# Shaping a nanobody against a T5 Orf172 domain protein

The surface this nanobody covers is a patch of short strands and loops, where aromatic and aliphatic side chains lie among charged ones. It belongs to the bacteriophage T5 Orf172 DNA-binding domain-containing protein of Limnohabitans sp. Jir72.

Target sequence: MTMNKLDENLLETMRIPQSLLYNGYGLNTVQCRKAMKEGGFKYSYGVSQCIQCGHTIRTISWNCIHCSPSSIKYESRYREGGYVYIGSSEFLGLIKIGSCKNIKNRINSLRDQKYAGADDWKIIKSMHFTKNSGEIENKILQSLKEYSIEISYKKDGRLQRARELLNCPPAHAFDELNKHILATKRRSL

Starting nanobody (VHH): QVQLQESGGGLVQAGGSLRLSCAASGRTSSIFAVGWFRQAPGKEREFVAAIKQINGRTYDADSVKGRFAISRDNAKNTVYLQMNSLKPEDTAVYYCAAQVVVSRSLAEEEFQYWGQGTQVTVSS

Folding the sequences together gives this model.
Amino acid sequence: MTMNKLDENLLETMRIPQSLLYNGYGLNTVQCRKAMKEGGFKYSYGVSQCIQCGHTIRTISWNCIHCSPSSIKYESRYREGGYVYIGSSEFLGLIKIGSCKNIKNRINSLRDQKYAGADDWKIIKSMHFTKNSGEIENKILQSLKEYSIEISYKKDGRLQRARELLNCPPAHAFDELNKHILATKRRSL
Amino acid sequence: QVQLQESGGGLVQAGGSLRLSCAASGRTSSIFAVGWFRQAPGKEREFVAAIKQINGRTYDADSVKGRFAISRDNAKNTVYLQMNSLKPEDTAVYYCAAQVVVSRSLAEEEFQYWGQGTQVTVSS
Repeated sequence: MTMNKLDENLLETMRIPQSLLYNGYGLNTVQCRKAMKEGGFKYSYGVSQCIQCGHTIRTISWNCIHCSPSSIKYESRYREGGYVYIGSSEFLGLIKIGSCKNIKNRINSLRDQKYAGADDWKIIKSMHFTKNSGEIENKILQSLKEYSIEISYKKDGRLQRARELLNCPPAHAFDELNKHILATKRRSL
Repeated sequence: QVQLQESGGGLVQAGGSLRLSCAASGRTSSIFAVGWFRQAPGKEREFVAAIKQINGRTYDADSVKGRFAISRDNAKNTVYLQMNSLKPEDTAVYYCAAQVVVSRSLAEEEFQYWGQGTQVTVSS
């Protein structure tokens, strides 16, 4: 199924790479999302038209990328440059892996928002990558998924869940980040 | 859902020792902290000791510091309270409690699951 002109123009404007697109023609939402997850795709095309704008491009969360452009924010960072960081909370005894554009802003936000019920977050290691910072974050989390823990905490009287926390020695996360640092240097040399 | 079962209570002479056990079952991976509380007749329930399951850090009430020691055996999902140098004023029903929603406070209202309690009686 070839892509219509409206969708082609939108994808070019938003600079979404062809390697992240899945042709969802003839699939319902459940089928398409399952196929996207299995194949590592972030967007679908050729699905039902958005009632607001007529585009057929959806994220995995089934948001129209024209009407909800903020829904692609994480996917843009996936390929963009930025910091990958390891945060630590002595109160929790846990570490967090993340990516961001600005380390100082990120650590201040974690503390101010009391992420996972802690206000003592600090960055114990970080590295800037010229591209693919979100991909590197995701690969590190996947490599360490046996240490993943989800905790519950209260924020403004409501139960929240904190994910992307690791119950492992920081050295395990350091080793995984170092693999990506070394791999980037080899490609540059 | 977490179930807690205390054991090890009983009658002991002043100066003696007891070890209480708190066996946890159910969704034990959700437990952030385990605490011991006690309630003497006619008194409010009070904090005795707690241990964070993730890192093993312990906290003791001033009234038991140096005499009681909390510890854990993760393989058995069991937390222990070693009580030494017991005094008649340690006489109480001792309760094990589990915190599954993270809080900086160890106040009793911050614990979501409770055992049935075990009686400790210290004779003079």

Nothing here is measured in a lab: both the structures and the verdict on each change come from computer prediction. Numbering is sequential along each chain and follows no antibody scheme. Each variant is built from the best design so far, called the working design, and compared with it. Replacements are always in the binder, within its loops CDR1, CDR2 and CDR3.

## CDR3 and the target's charged residues

The first variant changes Arg57 to Leu and Arg104 to Lys. Arg57 has no lasting target contact. Arg104 rests on target Phe91, hydrogen-bonds to the backbone of Gly117 and forms a salt bridge with Asp119, but also sits near the positive Lys114.

The modelled interface improves, and both replacements are kept. Lys104 retains Phe91 and the salt bridge, while losing the hydrogen bond and the approach to Lys114. Leu57 stays free, and binder Ile54 gains target Ile149. Reduced charge repulsion may help, though the two replacements cannot be separated.

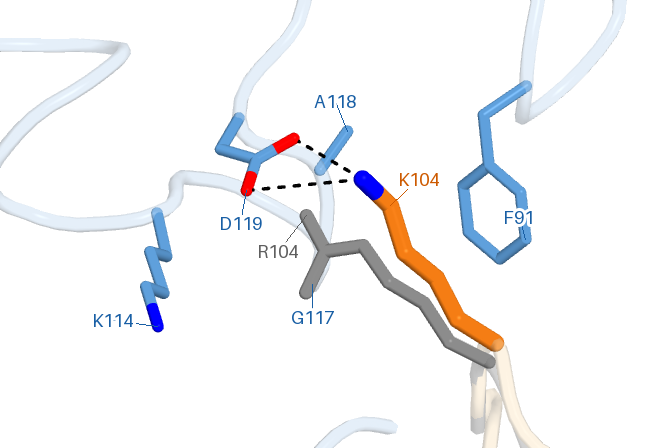
Arg104 to Lys, with the old side chain gray, the new one orange, and target residues, including Phe91, Lys114 and Asp119, blue. These views use one predicted model apiece and draw its polar contacts as dashes; some don't hold up in repeat predictions, and the text doesn't count them.

Next come Val101 to Ile and Lys104 to Ile. Val101 lies against target Tyr153, Lys154 and Leu159, while Lys104 meets Phe91 and Asp119. The modelled interface deteriorates, so neither is kept. Ile101 has the same partners as valine, and Ile104 still reaches Phe91 but cannot pair with Asp119. The missing salt bridge is the likeliest cost.

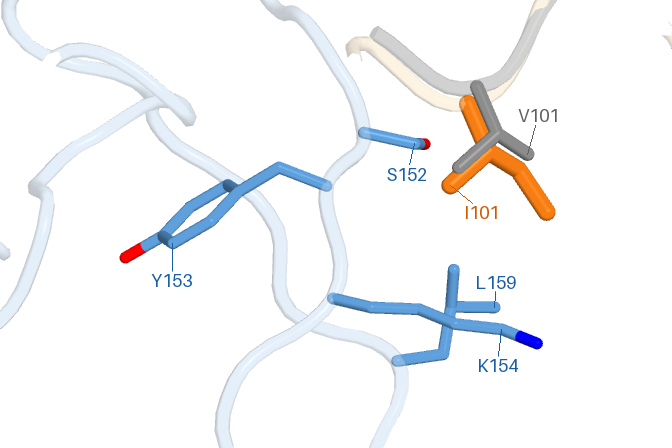
Val101 to Ile beside target Tyr153, Lys154 and Leu159.

## Around target Phe91, Leu92 and Leu94

Ile54 to Leu is paired with Ser103 to Gly. In CDR2, Ile54 contacts target Leu94 and Ile149; in CDR3, Ser103 grazes Phe91. The modelled interface deteriorates sharply, and the pair is dropped. The nanobody can no longer be placed reliably, leaving no contacts to interpret. Altered branching at 54 or a looser backbone at 103 could contribute.

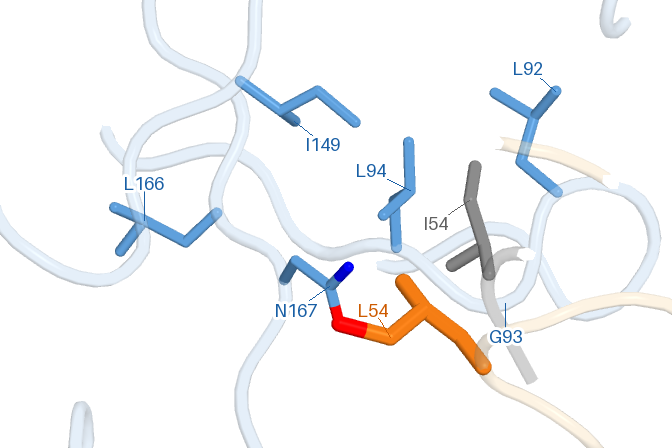
Ile54 to Leu near target Leu94, Ile149 and Asn167.

In CDR1, Phe32 to Arg replaces a ring that leans on target Leu92. This single change makes the modelled interface deteriorate severely, and Phe32 stays. No dependable arrangement emerges. In these surroundings, a positive charge may be a poor substitute for hydrophobic contact.

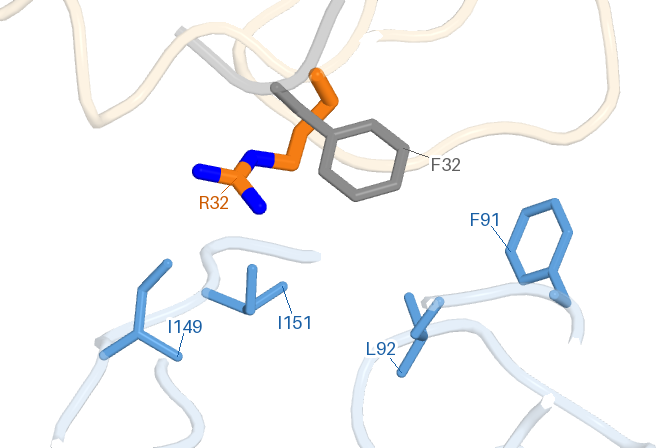
Phe32 to Arg with target Phe91, Leu92, Ile149 and Ile151.

Asn55 to Met and Ser103 to Tyr alter residues in light contact, the first with target Leu92 and Gly93, the second with Phe91. The modelled interface deteriorates greatly, and the variant is set aside. Its placement is uncertain, so crowding by the larger side chains is only a guess.

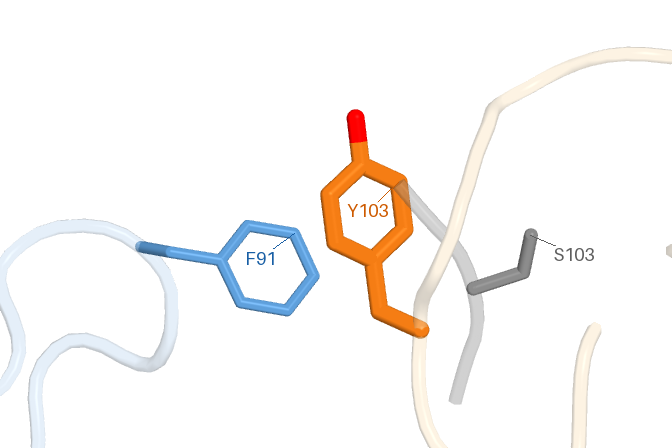
Ser103 to Tyr near target Phe91, overlaid on the working design's pose.

Another variant combines Ile54 to Val with Val102 to Phe. Ile54 touches target Leu94 and Ile149. Val102 sits against target Phe91 and Ile151, and its backbone hydrogen-bonds to that of Ser152. The modelled interface deteriorates steeply, and neither is retained. With no trustworthy complex to inspect, lost packing at 54 and excess bulk at 102 both remain possible.

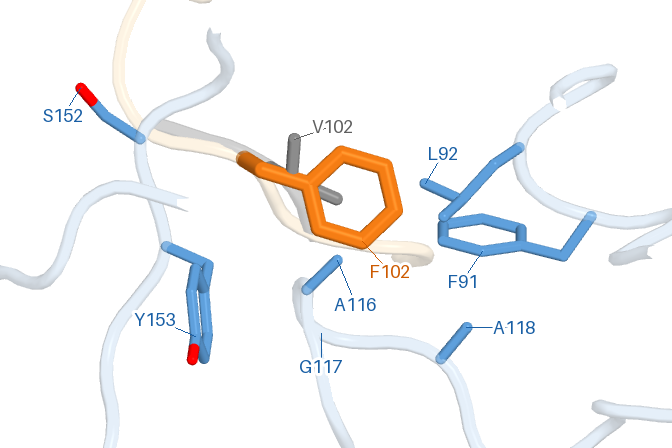
Val102 to Phe among target Phe91, Leu92 and Ser152, overlaid on the working design's pose.

Phe32 to Gly removes the side chain that covers target Leu92. The modelled interface deteriorates by a wide margin, leaving the working design unchanged. The prediction finds no convincing fit, plausibly because glycine both gives up packing and makes CDR1 more flexible.

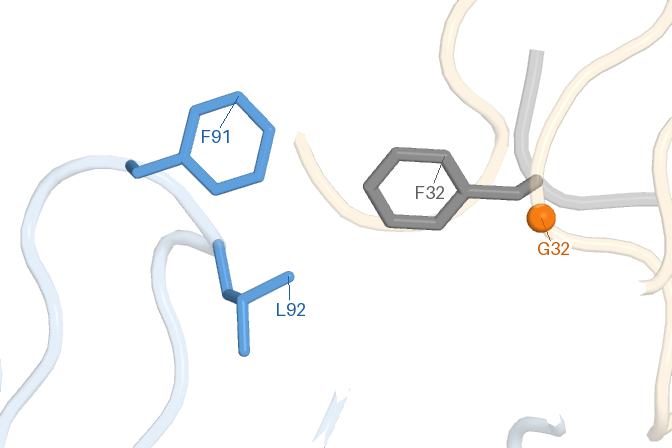
Phe32 to Gly beside target Phe91 and Leu92.

## Along the strand carrying target Ser152

Asn55 to Ser now accompanies Val101 to Ile. Asn55 brushes target Leu92 and Gly93, and Val101 rests on Tyr153, Lys154 and Leu159. The modelled interface improves, making this the working design.

Ile101 keeps those partners, while Ser55 lightly contacts the target from Glu90 to Gly93. Binder Ile54 gains target Gly93, and binder Lys52 loses its hydrogen bond to the Phe91 backbone. A smaller residue at 55 may let CDR2 settle, or isoleucine may fill its site better; neither effect is isolated.

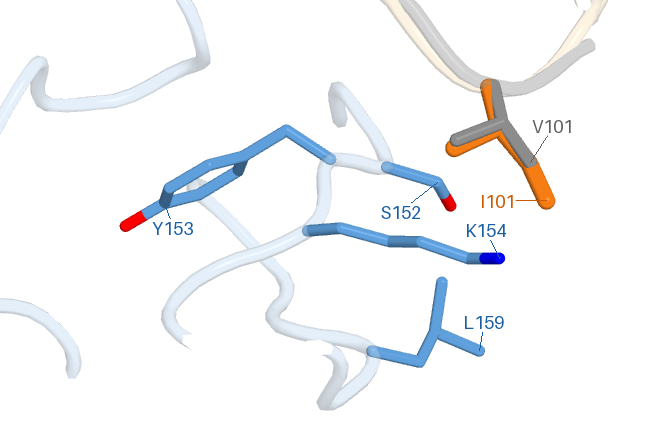
Val101 to Ile against target Ser152, Tyr153, Lys154 and Leu159.

Ile101 to Val and Val102 to Pro change neighbours, one lying on target Tyr153, Lys154 and Leu159, the other touching Phe91 and Ile151 and bonding to Ser152. The modelled interface deteriorates drastically, and both are discarded. No reliable placement remains. Proline lacks a backbone NH and restricts the chain, so it may disrupt the pairing with Ser152.

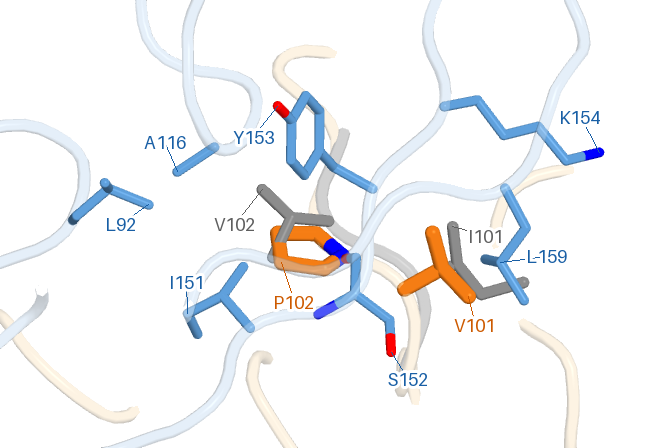
Val102 to Pro and Ile101 to Val near target Ile151, Ser152 and Tyr153, overlaid on the working design's pose.

## CDR2 at target Leu94 and Ile149

Ile54 to Tyr comes with Ser103 to Met. Ile54 contacts target Gly93, Leu94 and Ile149, whereas Ser103 only skims Phe91. The modelled interface is essentially unchanged, and the working design stands. Tyr54 adds target Asn167, Met103 remains marginal, and binder Ile101 gains target Ser152. The extra contacts bring no clear benefit, perhaps because gains and costs cancel.

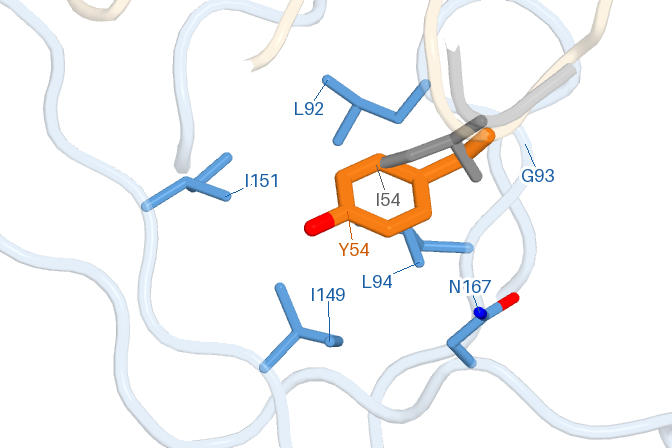
Ile54 to Tyr with target Gly93, Leu94, Ile149 and Asn167.

Ile54 to Phe, made alone, starts from the same contacts with target Gly93, Leu94 and Ile149. Here the modelled interface improves, and Phe54 is carried forward. The ring keeps these partners and reaches Asn167, while binder Ile101 gains target Ser152 and binder Val102 gains target Leu92. An aromatic face probably covers this largely nonpolar patch more fully. Tyrosine reaches the same residues, so its hydroxyl or the accompanying Met103 may offset that advantage.

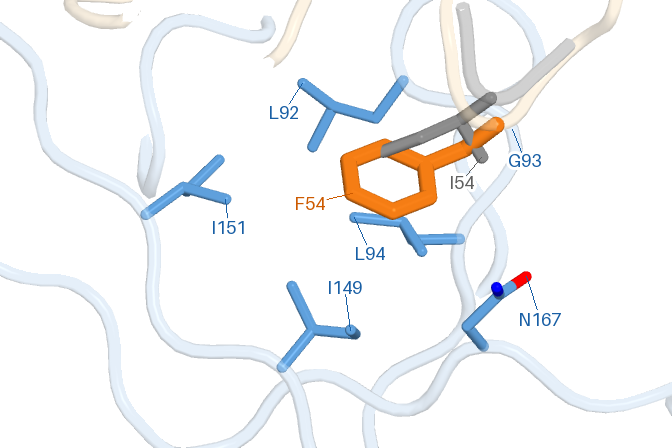
Ile54 to Phe with target Gly93, Leu94, Ile149 and Asn167.

## The middle of CDR3

Ile101 to Asn puts an amide where a hydrocarbon meets target Ser152, Tyr153 and Leu159. The modelled interface deteriorates strongly, so isoleucine remains. Asn101 loses Tyr153 and only grazes the others, although binder Val102 picks up target Gly117. Since the two side chains are broadly similar in size, the site appears to need nonpolar packing.

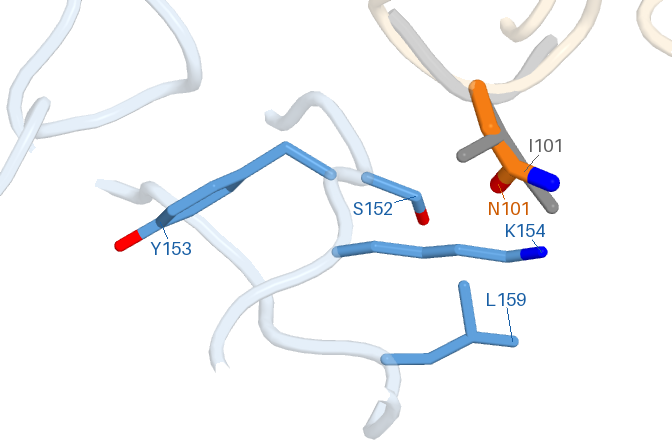
Ile101 to Asn beside target Ser152, Tyr153 and Leu159.

Ser103 to Gly trims a residue that scarcely reaches target Phe91. The modelled interface deteriorates, and serine is retained. Gly103 makes the same faint contact, but binder Lys104 no longer rests on Phe91. Glycine may loosen the loop that positions this neighbour, which would let a residue matter with little contact of its own.

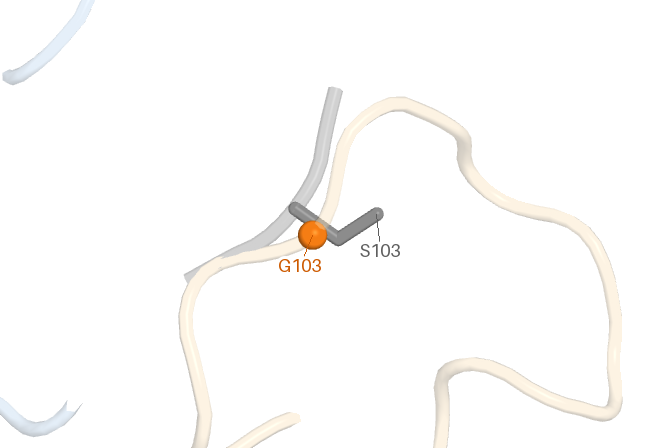
Ser103 to Gly, with no target residue close enough to be drawn.

Val100 to Thr, Ile101 to Leu and Lys104 to Ser arrive together. Val100 brushes target Ser152, Ile101 covers Ser152, Tyr153 and Leu159, and Lys104 engages Phe91 and Asp119. The modelled interface deteriorates, and none is adopted.

Thr100 stays peripheral. Leu101 contacts target Ser152 and Lys154, leaving Tyr153 and Leu159, while Ser104 keeps Phe91 without the salt bridge. Either loss could outweigh binder Val102's new contacts with target Gly117 and Tyr153.

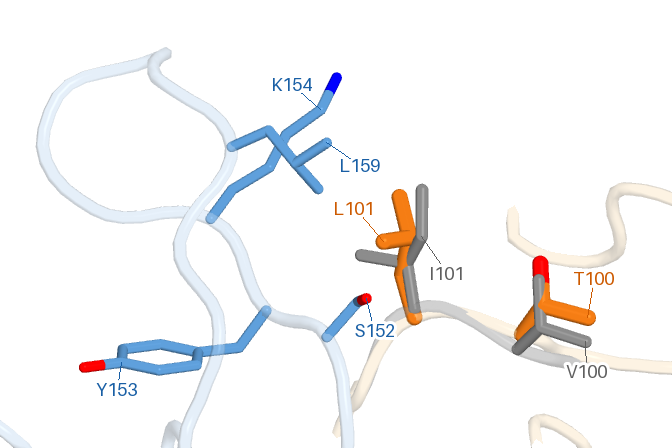
Ile101 to Leu and Val100 to Thr near target Ser152, Tyr153, Lys154 and Leu159.

## Between the target's Phe91 loop and Ile151 strand

The next variant makes Phe32 to Arg, Lys52 to Gly and Glu109 to Ser. Phe32 now lies on target Phe91 and Leu92, Lys52 just reaches Phe91, and Glu109 has no persistent target partner. The modelled interface improves, and all three enter the working design.

Arg32 hydrogen-bonds to the backbone of target Glu150 and lies along Ile151. Gly52 and Ser109 make no lasting contact, but binder Ser55 now hydrogen-bonds to the backbone of target Phe91 and pairs backbone to backbone with Leu92. Arg32 alone was very damaging in an earlier design, so context matters. Removing Lys52 may provide room and relieve repulsion, though Ser109 or the replacements adopted in between could also contribute.

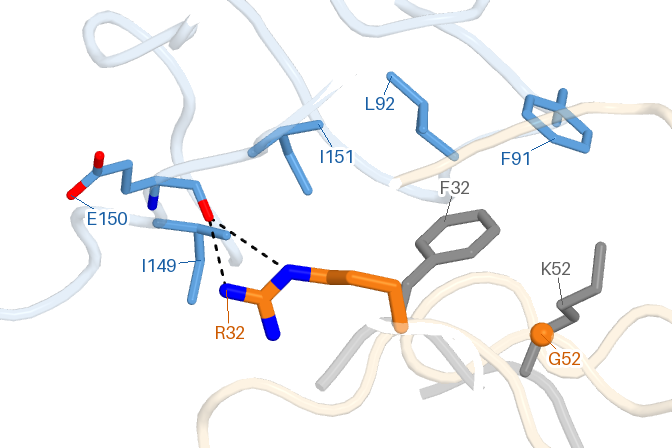
Phe32 to Arg and Lys52 to Gly with target Phe91, Leu92, Glu150 and Ile151.

Ile101 to Asp and Val102 to Thr revisit CDR3. Ile101 covers target Ser152, Tyr153 and Leu159; Val102 contacts Phe91 and Ile151 and bonds to Ser152. The modelled interface deteriorates heavily, and the variant is rejected. It has no well-defined position on the target. Burying a charge and a hydroxyl is probably costly, in keeping with the result for Asn101.

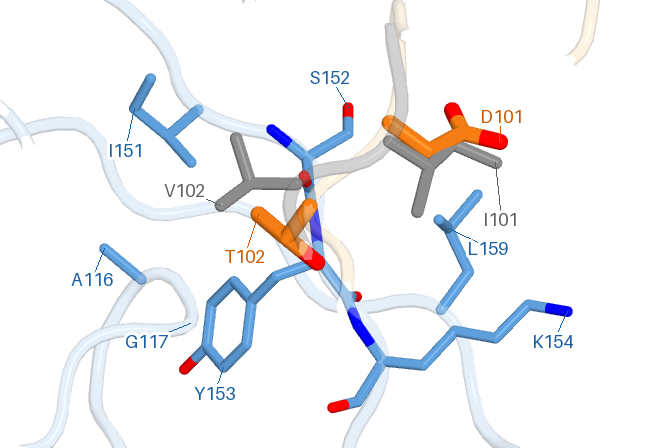
Val102 to Thr and Ile101 to Asp near target Ile151, Tyr153 and Leu159, overlaid on the working design's pose.

Arg32 to Ile is combined with Val102 to Tyr. Arg32 engages target Glu150 and Ile151, and Val102 meets Phe91, Ile151 and Ser152. The modelled interface deteriorates, so the working design holds.

Ile32 keeps Ile151 without the hydrogen bond. Tyr102 preserves the Ser152 pairing but moves its packing to target Leu92, Gly117 and Ala118. Binder Leu57 gains target Phe91, while binder Ser55 loses its hydrogen bonds. The lost bonds may explain the decline, and either replacement could be responsible.

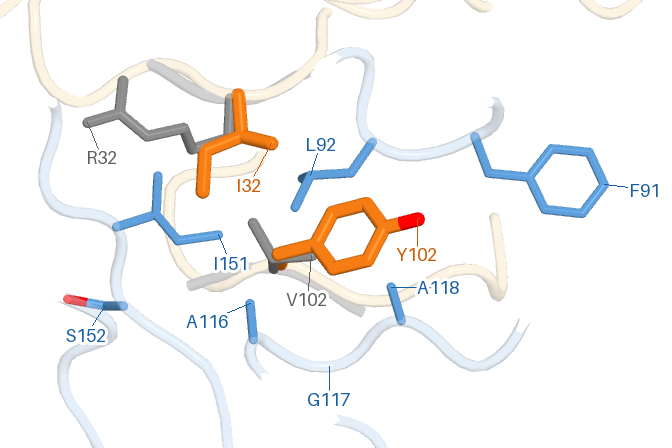
Val102 to Tyr and Arg32 to Ile among target Leu92, Gly117, Ala118 and Ile151.

Within CDR2, Phe54 to Leu joins Ser55 to Asp and Leu57 to Arg. Phe54 covers target Gly93, Leu94, Ile149 and Asn167, Ser55 bonds to Phe91 and Leu92, and Leu57 skims Glu90 and Phe91. The modelled interface deteriorates sharply, and all three are dropped.

Leu54 retains only Leu94 and Ile149, Asp55 trades hydrogen bonds for faint contacts, and Arg57 remains marginal. Binder Arg32 gains target Ile149. Reduced packing, the missing bonds and an acid near target Glu90 are all plausible costs.

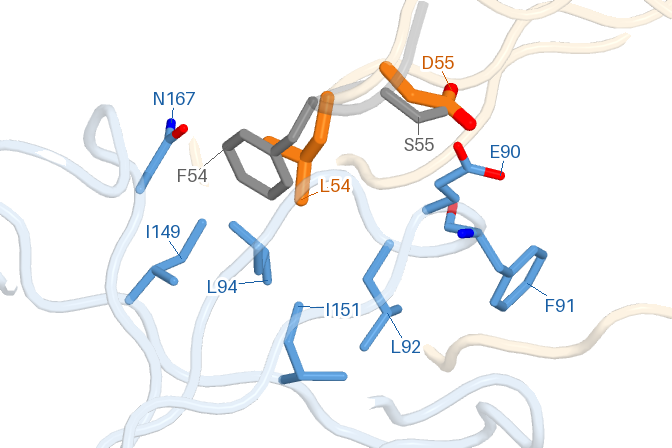
Phe54 to Leu and Ser55 to Asp near target Glu90, Phe91, Leu94 and Ile149.

## What this target wants from a binder

The best design overall is the one completed by Arg32, Gly52 and Ser109, which also carries Phe54, Ser55, Leu57, Ile101 and Lys104. Its modelled interface is greatly improved over the start and is predicted with confidence.

Final nanobody: QVQLQESGGGLVQAGGSLRLSCAASGRTSSIRAVGWFRQAPGKEREFVAAIGQFSGLTYDADSVKGRFAISRDNAKNTVYLQMNSLKPEDTAVYYCAAQVIVSKSLAESEFQYWGQGTQVTVSS

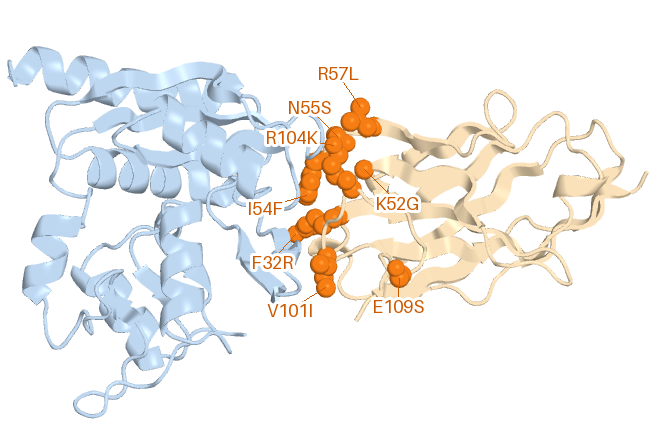
The final complex, with the target pale blue, the binder pale orange and side chains that differ from the start as orange spheres.

The predictions favor a nonpolar centre held by hydrogen bonds to the target's backbone. In CDR3, that means branched aliphatic residues: Ile101 on target Tyr153 and Leu159, and a compact Val102 on Phe91 and Ile151, paired with the Ser152 backbone. Binder Lys104 supplies a positive charge for target Asp119. In CDR2, they favor a phenyl ring at 54 over target Leu94 and Ile149, and a small serine at 55 bonding to the Phe91 loop. Arginine at binder position 32 reaches the backbone of target Glu150, but is favored only in the later setting that includes Gly52 and Ser109.

Single replacements argue against polar asparagine at 101 and glycine at 32 or 103. With less certainty, because they come in combinations, the predictions also disfavor aspartate at 101, proline, threonine or aromatic rings at 102, leucine or valine at 54, methionine or aspartate at 55, and an uncharged residue at 104.